Designing a minibinder against restriction endonuclease subunit S

How can a small helical protein grip a surface made mostly of loops, where aromatic rings and methionines lie among charged and polar groups? This site on restriction endonuclease subunit S from Pseudomonadota asks a binder to cover greasy side chains while finding partners for any polar atoms it hides from water. All structures and outcomes here are computed predictions, untested by experiment.

Target sequence: MKYRAYSEYKDSCVEWLGEIPARWTLEKFKYLFQVSNEKNGVEPVGQMLSVSGYRGVEVKEYNDEAKKRTLEEVAEYRVVRKGQLVVNTMWLNYSGLGVSDYEGYVSPAYRAYRFTKNVNKKYIHYLLRSNPYVMAYTSQMQGIRPNSLQIKTDDFQSLPVLLPSVVEQECIAKFLDYELDKIDLLIDKQVRLIELLKEKRQAVISYVVRRGLNHRVKLKVSGNEWLGEVPEHWGVSPGRTHECLVFERYG

Starting binder, 66 residues: DDEEEIERFIKELKYMIKKATNKEDRDIYRELLDLLQDPDLTKEEKRFLKRMVRIVIRAFERERAQ

This is the structural model for those sequences.
């Protein structure tokens, strides 16, 4: 992009933000947010949550029942209400923060924040997870001493938050929602294609090991562009009745 | 290799959780353990996480040596 989107720009006086539109403002994090100290206690609120760098705040899934926390362990965990900002203080360099669409609880290594000013929550979600901000967190967390594992509270409370007008915040958030939904749909389709190709690879290996050493086996066209030719005696069905390369398609 | 090192870190963190004398350290050790067991981490995220775990283990060992 060779052209600026706005007529006038100014020095933000923040090295990693550079020049910003002249009418945009900066506010310190501490003036926009207040820590939420609500804890579970006897009865957990909702489900255990975590923050991934890819998808933001999500419900935490355990692949091993022995890894689940007990009711006593989660009693001290922080409650997260819908619309609160959730921060994993140990994972900020990988976008370990976001505005939650869920009500639940997070481990004590996390912080939960209520919004105290009228700002667009989706805009904030996108802003604080953006590359300039992640790079800023990374520089503050890359110390060589043990006390550099988490971003320091004072550094985070002083974090400059870039604020367009509330109307501009809403416009930016809506544009990003629309564009990112399209990108996410394309990603989902590619993931499904990769899964199908992996299944084809395994099916070919399995078939050849069992039956493909017989030179009398004849081949047929599968009718599926991705599967190509298959041994003549393989079935083609929309289910699990046969071990073959034909799979249910999504999209 | 990488999987053997991760298994050693998991064992060490579990030991450190049991021996932790304050809640703040124990919470840090538990979060590191959870992160090591996350199947969705990229190779770069795992590499960074291993560095964090090494720092924490070294700090734990220094305190016990006093």
């Amino acid at each position: 992009m060779k052209y600026r989107a706005y007529s006038e720009y100014k020095d933000s006086c923040v090295e990693w933000l550079g020049e910003i539109p002249a009418r945009w403002t900066l506010e310190k994090f501490k003036y926009l947010f207040q820590v939420s100290n609500e804890k579970n206690g006897v009865e957990p609120v909702g489900q255990m949550l975590s923050v991934s760098g890819y998808r933001g705040v999500e419900v935490k899934e355990y692949n091993d029942e022995a890894k689940k926390r007990t009711l006593e362990e989660v009693a001290e965990y922080r409650v997260v209400r819908k619309g609160q900002l959730v921060v994993n203080t140990m994972w900020l360099n990988y976008s370990g923060l976001g505005v939650s669409d869920y009500e639940g609880y997070v481990s004590p290594a996390y912080r939960a924040y209520r919004f105290t000013k009228n700002v667009n929550k989706k805009y904030i979600h996108y802003l604080l997870r953006s590359n300039p901000y992640v790079m800023a967190y990374t520089s503050q967390m890359q110390g060589i001493r043990p006390n550099s594992l988490q971003i320091k509270t004072d550094d985070f409370q002083s974090l400059p938050v870039l604020l367009p007008s509330v109307v501009e915040q809403e416009c930016i958030a809506k544009f990003l929602d629309y564009e990112l939904d399209k990108i996410d749909l394309l990603i989902d389709k590619q993931v499904r294609l990769i899964e199908l190709l992996k299944e084809k690879r395994q099916a070919v290996i399995s078939y050849v090991v069992r039956r493909g050493l017989n030179h009398r086996v004849k081949l047929k066209v599968s009718g599926n562009e991705w599967l190509g030719e298959v041994p003549e005696h393989w079935g083609v069905s929309p289910g699990r009745t046969h071990e073959c390369l034909v799979f249910e398609r999504y999209g | 290799d990488d999987e053997e090192e991760i298994e050693r870190f998991i064992k060490e963190l579990k030991y450190m959780i049991k021996k932790a004398t304050n809640k703040e350290d124990r919470d840090i050790y538990r979060e590191l353990l959870d992160l090591l067991q996350d199947p969705d981490l990229t190779k770069e995220e795992k590499r960074f996480l291993k560095r964090m775990v090494r720092i924490v283990i070294r700090a734990f060992e220094r305190e016990r040596a006093q």

1. What does F48Y/E63K, in the binder's third helix, do to the starting design?

Prediction: Predicted binding is far stronger, and this mutant becomes the running best. Binder Tyr48 keeps phenylalanine's contacts with target Trp91, Asn93 and Tyr94 and adds a hydrogen bond to Asn93. Binder position 63 has no lasting contact before or after. The new hydroxyl is the likelier cause, though neither substitution is tested alone.

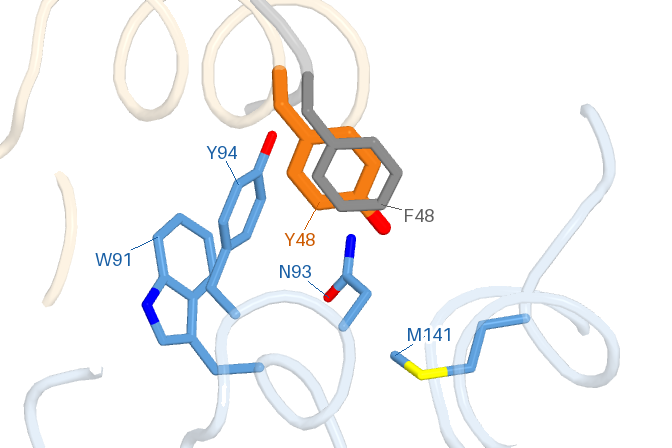
F48Y beside target Trp91, Asn93, Tyr94 and Met141, with the old side chain gray, the new one orange and target residues blue. Only one of the repeated predictions is pictured each time, with dashes for its possible hydrogen bonds; the text follows the consensus of the predictions, so the two can differ.

2. What happens when E31T/M52L is added?

Prediction: The pair comes out ahead and is carried forward in the running best. In the binder's second helix, Thr31 trades glutamate's hydrogen bonds with target Asn88 and Ser107 for one to the Ala109 backbone, staying against Met90 and Tyr110. In the third, Leu52 meets target Trp91 and Ile144, where methionine met Met90 and Leu149. Binder Asp34 also gains a hydrogen bond to target Tyr77. The shorter side chains may let the helices settle better, but their contributions cannot be separated.

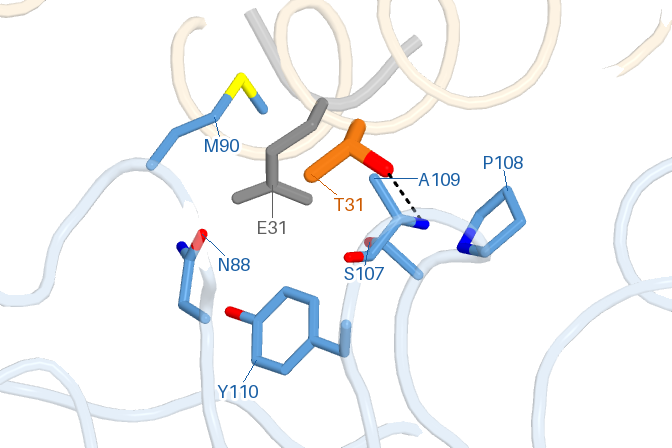
E31T among target Asn88, Met90, Ser107, Pro108, Ala109 and Tyr110.

3. How does L52A/V56I, in the third helix, fare?

Prediction: It ranks far lower than the running best, with no reliable placement on the target. Alanine probably cannot fill the space binder Leu52 occupies against target Trp91 and Ile144. Binder Val56 only grazes target Leu149, though enlarging it may also matter.

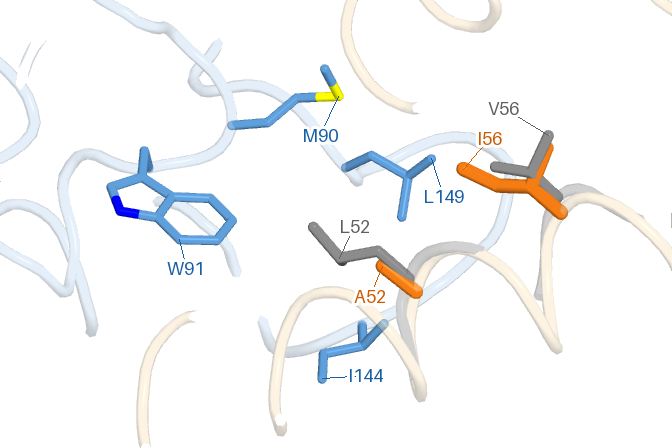
L52A/V56I laid onto the earlier pose, near target Met90, Trp91, Ile144 and Leu149.

4. What about D27A/Q37E, in the second helix?

Prediction: Predicted binding is about the same, so the running best stays. Binder Ala27 touches target Pro108 as aspartate did, suggesting that this contact needs no charge. Binder Glu37 replaces a hydrogen bond to target Arg69 with a salt bridge, keeping contact with Lys67 but losing Tyr62.

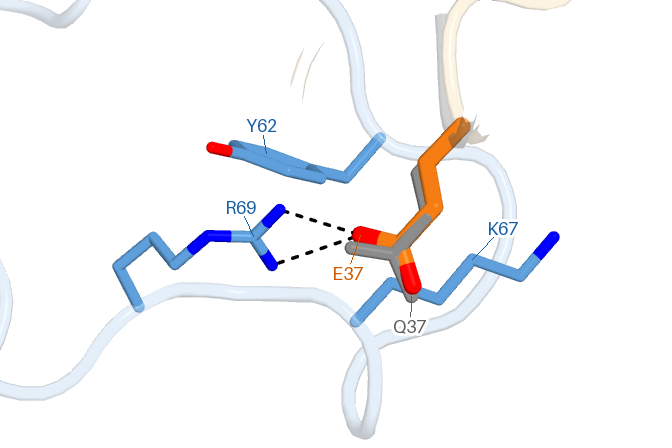
Q37E with target Tyr62, Lys67 and Arg69.

5. How does L35Q/Q37E compare?

Prediction: It comes out level and is not kept. In the second helix, binder Gln35 retains leucine's contact with target Trp91 and adds a hydrogen bond to Asn88, while binder Glu37 again pairs with target Arg69. These polar links may only repay the cost of shedding water.

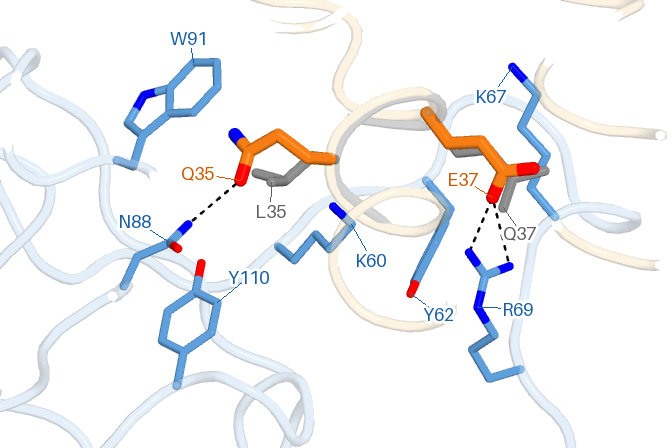
L35Q/Q37E with target residues including Lys67, Arg69, Asn88 and Trp91.

6. What follows from I10R/D27A?

Prediction: The ranking is essentially unchanged, as is the running best. Binder Arg10 brushes target Lys67 from the first helix, where isoleucine had no regular partner, and binder Ala27 still meets target Pro108. Binder Asp38 and Asp40 gain salt bridges to target Lys60, perhaps offset by lost hydrogen bonds to Lys60 and Arg69.

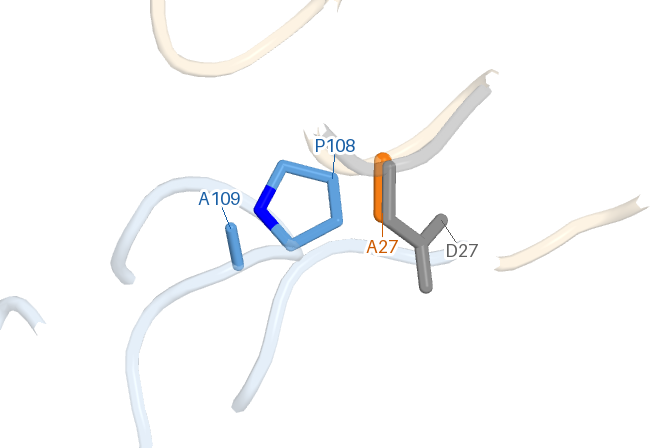
D27A beside target Pro108 and Ala109.

7. Where does L35Q/A59G land?

Prediction: It roughly ties with the running best and is set aside. Binder Gln35 again touches target Trp91 and bonds to Asn88. Glycine removes the faint contact between binder Ala59, in the third helix, and target Pro146, apparently at little cost.

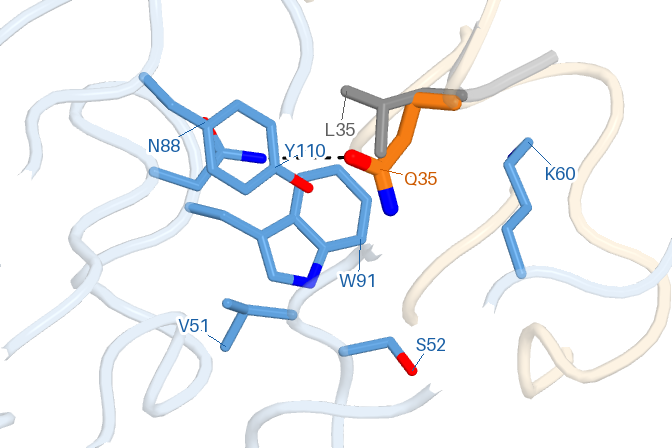
L35Q with target residues including Asn88, Trp91 and Tyr110.

8. What is the effect of L33W/D34H, in the second helix?

Prediction: It is predicted to diminish binding sharply, and no dependable complex emerges. Binder Asp34 forms a salt bridge with target Arg69 and hydrogen bonds with Tyr77 and Ser107, a network that the larger, mostly neutral histidine probably cannot sustain. Binder Leu33 only skims target Arg69, but tryptophan's bulk could contribute.

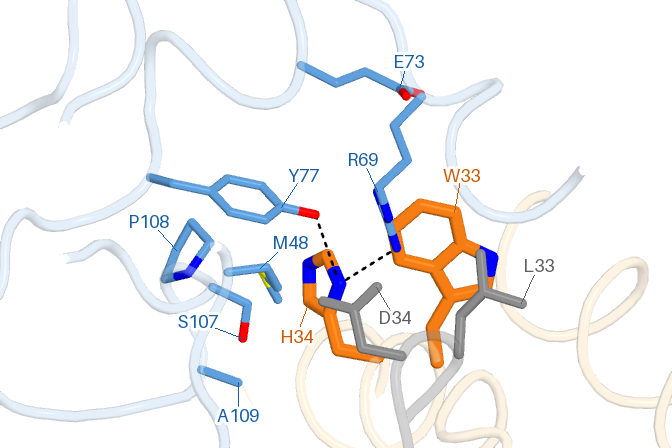
L33W/D34H with target residues including Met48, Arg69, Tyr77 and Ser107.

9. And D34S/E44D?

Prediction: This mutant comes out far behind, its position on the target uncertain. Serine lacks the charge and reach of binder Asp34. Since binder Glu44, in the third helix, hardly meets target Tyr94 and its replacement stays acidic, losing Asp34 is the more plausible cause.

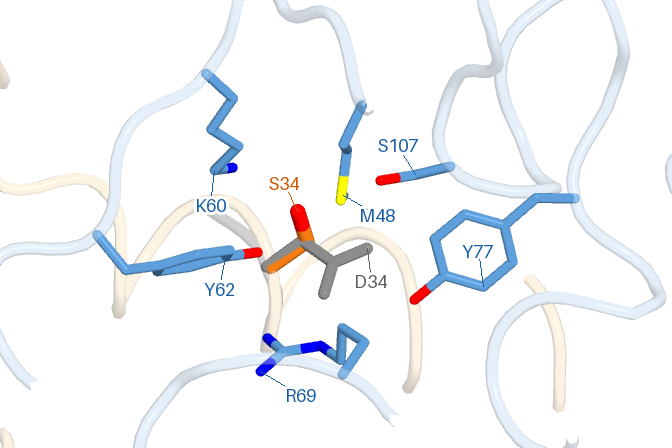
D34S laid onto the earlier pose, with target residues including Lys60, Arg69, Tyr77 and Ser107.

10. How does I28W/E45N perform?

Prediction: Predicted binding is much weaker. In the second helix, binder Trp28 adds target Met90 and Pro146 to isoleucine's contact with Gln150. In the third, binder Asn45 keeps glutamate's contacts with target Trp91 and Tyr94. However, the hydrogen bonds from binder Asp34 to target Lys60 and from binder Tyr48 to target Asn93 disappear, and binder Asp40 nears the like-charged target Glu58. The large ring may shift the whole binder.

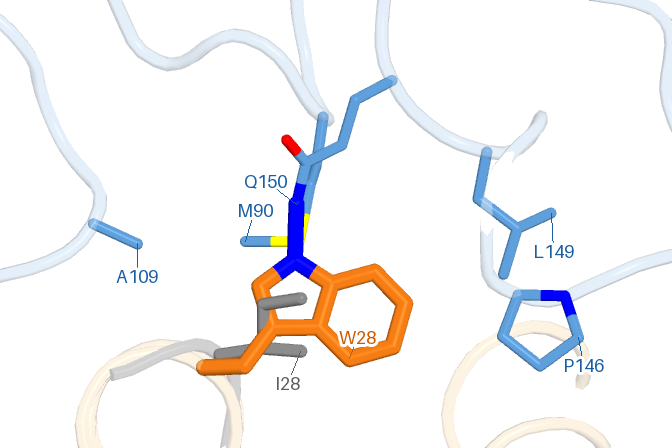
I28W among target Met90, Ala109, Pro146, Leu149 and Gln150.

11. What comes of L41N/E45M?

Prediction: It ranks far lower, without a trustworthy binding arrangement. Binder Leu41, in a loop, lightly touches target Trp91, while binder Glu45 rests against Trp91 and Tyr94. Methionine usually suits aromatic neighbors, so these contacts do not explain the loss.

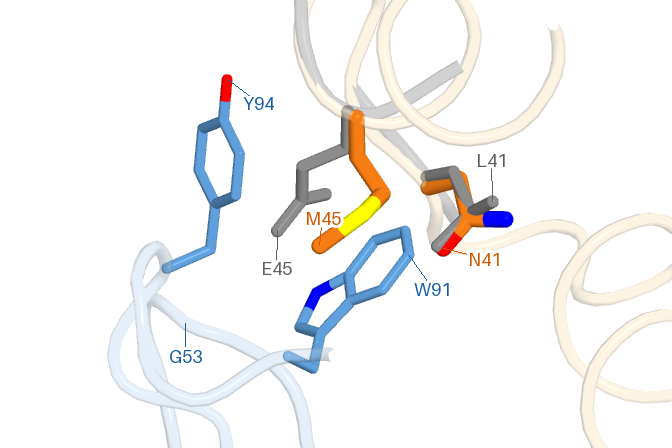
L41N/E45M laid onto the earlier pose, near target Gly53, Trp91 and Tyr94.

12. What does L41R/L49F do?

Prediction: The pair is predicted to diminish binding. Binder Arg41 gains a hydrogen bond to the backbone of target Val51. Binder Phe49, in the third helix, meets target Trp91 as leucine did, but binder Leu35 loses its contact with that ring, possibly through crowding.

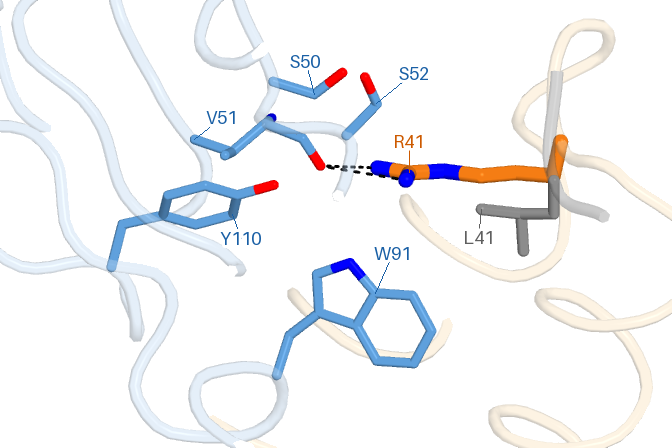
L41R with target Ser50, Val51, Ser52, Trp91 and Tyr110.

13. How does T31K/Y48S turn out?

Prediction: It falls far behind, and the binder cannot be placed with confidence. Lysine is probably too long for the niche binder Thr31 occupies by target Met90 and Ala109. Serine removes the ring that binder Tyr48 lays against target Trp91, Tyr94 and Ile144. Either substitution could account for the result.

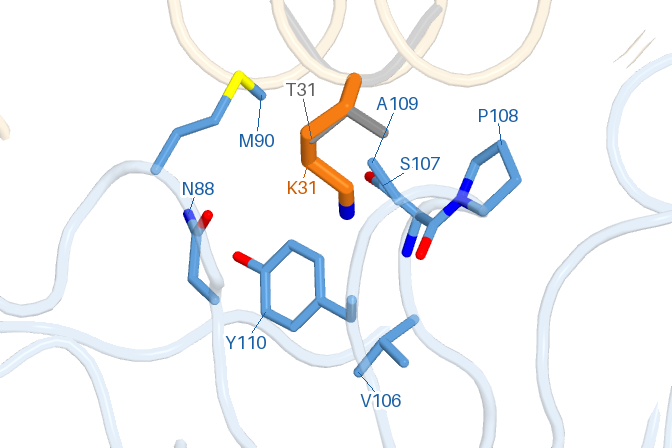
T31K laid onto the earlier pose, with target residues including Met90, Ser107, Ala109 and Tyr110.

14. What about D27E/R30P?

Prediction: Predicted binding is far weaker, with no well-defined complex. Binder Asp27 and Arg30 both lie against target Pro108, and the arginine also meets target Tyr77. Proline lacks the backbone hydrogen a helix needs, so it may distort the second helix just before binder Thr31 and Asp34.

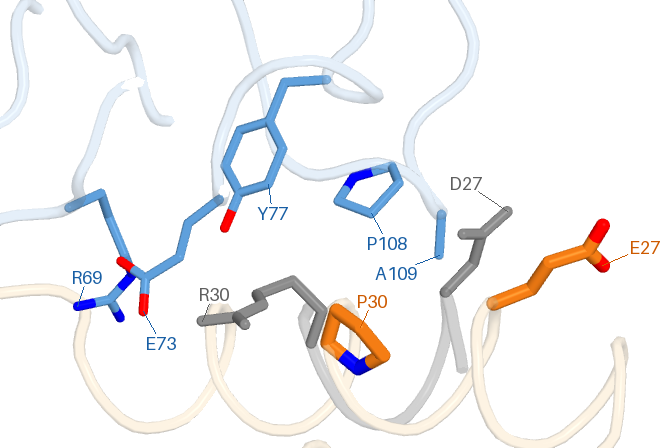
D27E/R30P laid onto the earlier pose, near target Arg69, Glu73, Tyr77, Pro108 and Ala109.

15. Where does E44V/E45F rank?

Prediction: It ranks much lower, and its docking is unresolved. Two binder acids beside target Tyr94 become hydrophobic. Asparagine, methionine and phenylalanine at binder position 45 all accompany large losses, hinting that glutamate matters there, although each comes with another substitution.

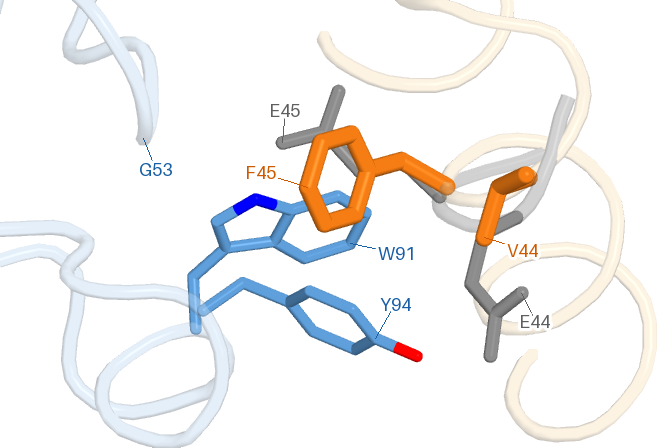
E44V/E45F laid onto the earlier pose, near target Gly53, Trp91 and Tyr94.

16. What happens with L52E/I55A, in the third helix?

Prediction: The mutant comes out behind. Binder Glu52 touches target Leu149 instead of Trp91 and Ile144, and binder Ala55 meets target Asn147 instead of Ile144 and Pro146. Binder Tyr48 also loses its hydrogen bond to the target Met90 backbone. Poorer cover of this hydrophobic patch is a likely reason.

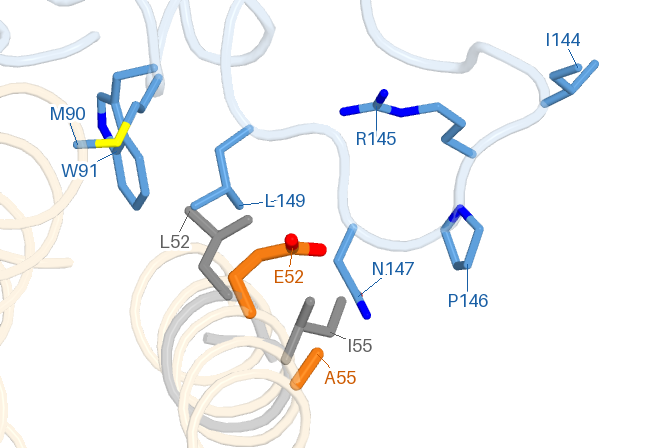
L52E/I55A with target residues including Trp91, Ile144, Pro146, Asn147 and Leu149.

17. How does L33Y/L52D fare?

Prediction: Its predicted binding is weaker. Binder Tyr33, like leucine, scarcely reaches target Arg69. Binder Asp52 hydrogen bonds to target Trp91 and touches Leu149 but leaves Ile144. Elsewhere, hydrogen bonds to target Lys60 and Arg69 vanish, though Lys60 gains a salt bridge. The new polar links seemingly cannot replace leucine's hydrophobic fit.

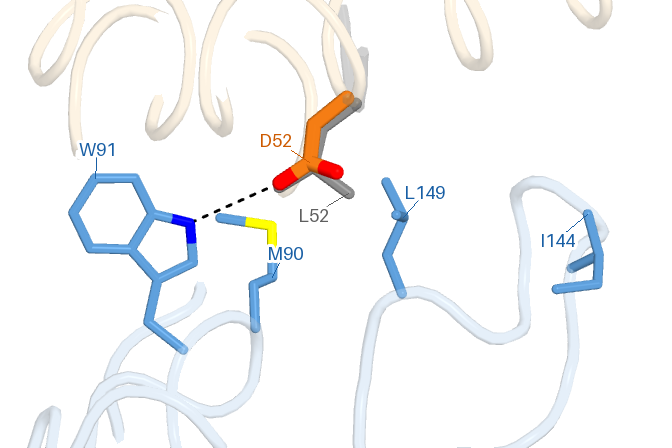
L52D beside target Met90, Trp91, Ile144 and Leu149.

The best design overall is mutant 2, which carries E31T/F48Y/M52L/E63K and ranks far higher than the start, with a confidently predicted interface.

Final sequence: DDEEEIERFIKELKYMIKKATNKEDRDIYRTLLDLLQDPDLTKEEKRYLKRLVRIVIRAFERKRAQ

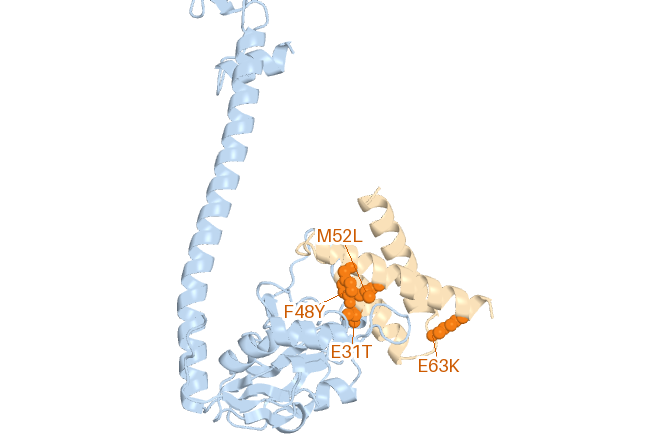
The whole final complex, with the target pale blue, the binder pale orange and the side chains that differ from the start as orange spheres.

What does this target want from a binder?

The predictions favor an interface carried by the second and third helices, though paired substitutions make each position's role an inference. On the second helix, they favor a compact Thr31 bonding to the target Ala109 backbone, and an acidic Asp34 engaging target Arg69, Tyr77 and Ser107. On the third, they favor Tyr48, with a ring for target Trp91 and Tyr94 and a hydroxyl for Asn93. They also favor keeping binder Glu45 and the aliphatic Leu49, Leu52 and Ile55, which together cover target Trp91, Ile144 and Pro146.

Binder positions 10, 27, 35, 37 and 59 tolerate the substitutions tried, but extra polar contacts there bring no predicted gain. The predictions argue against replacing binder Asp34, putting proline in the second helix, placing small or acidic residues at position 52, or adding aromatic bulk at positions 28 and 49.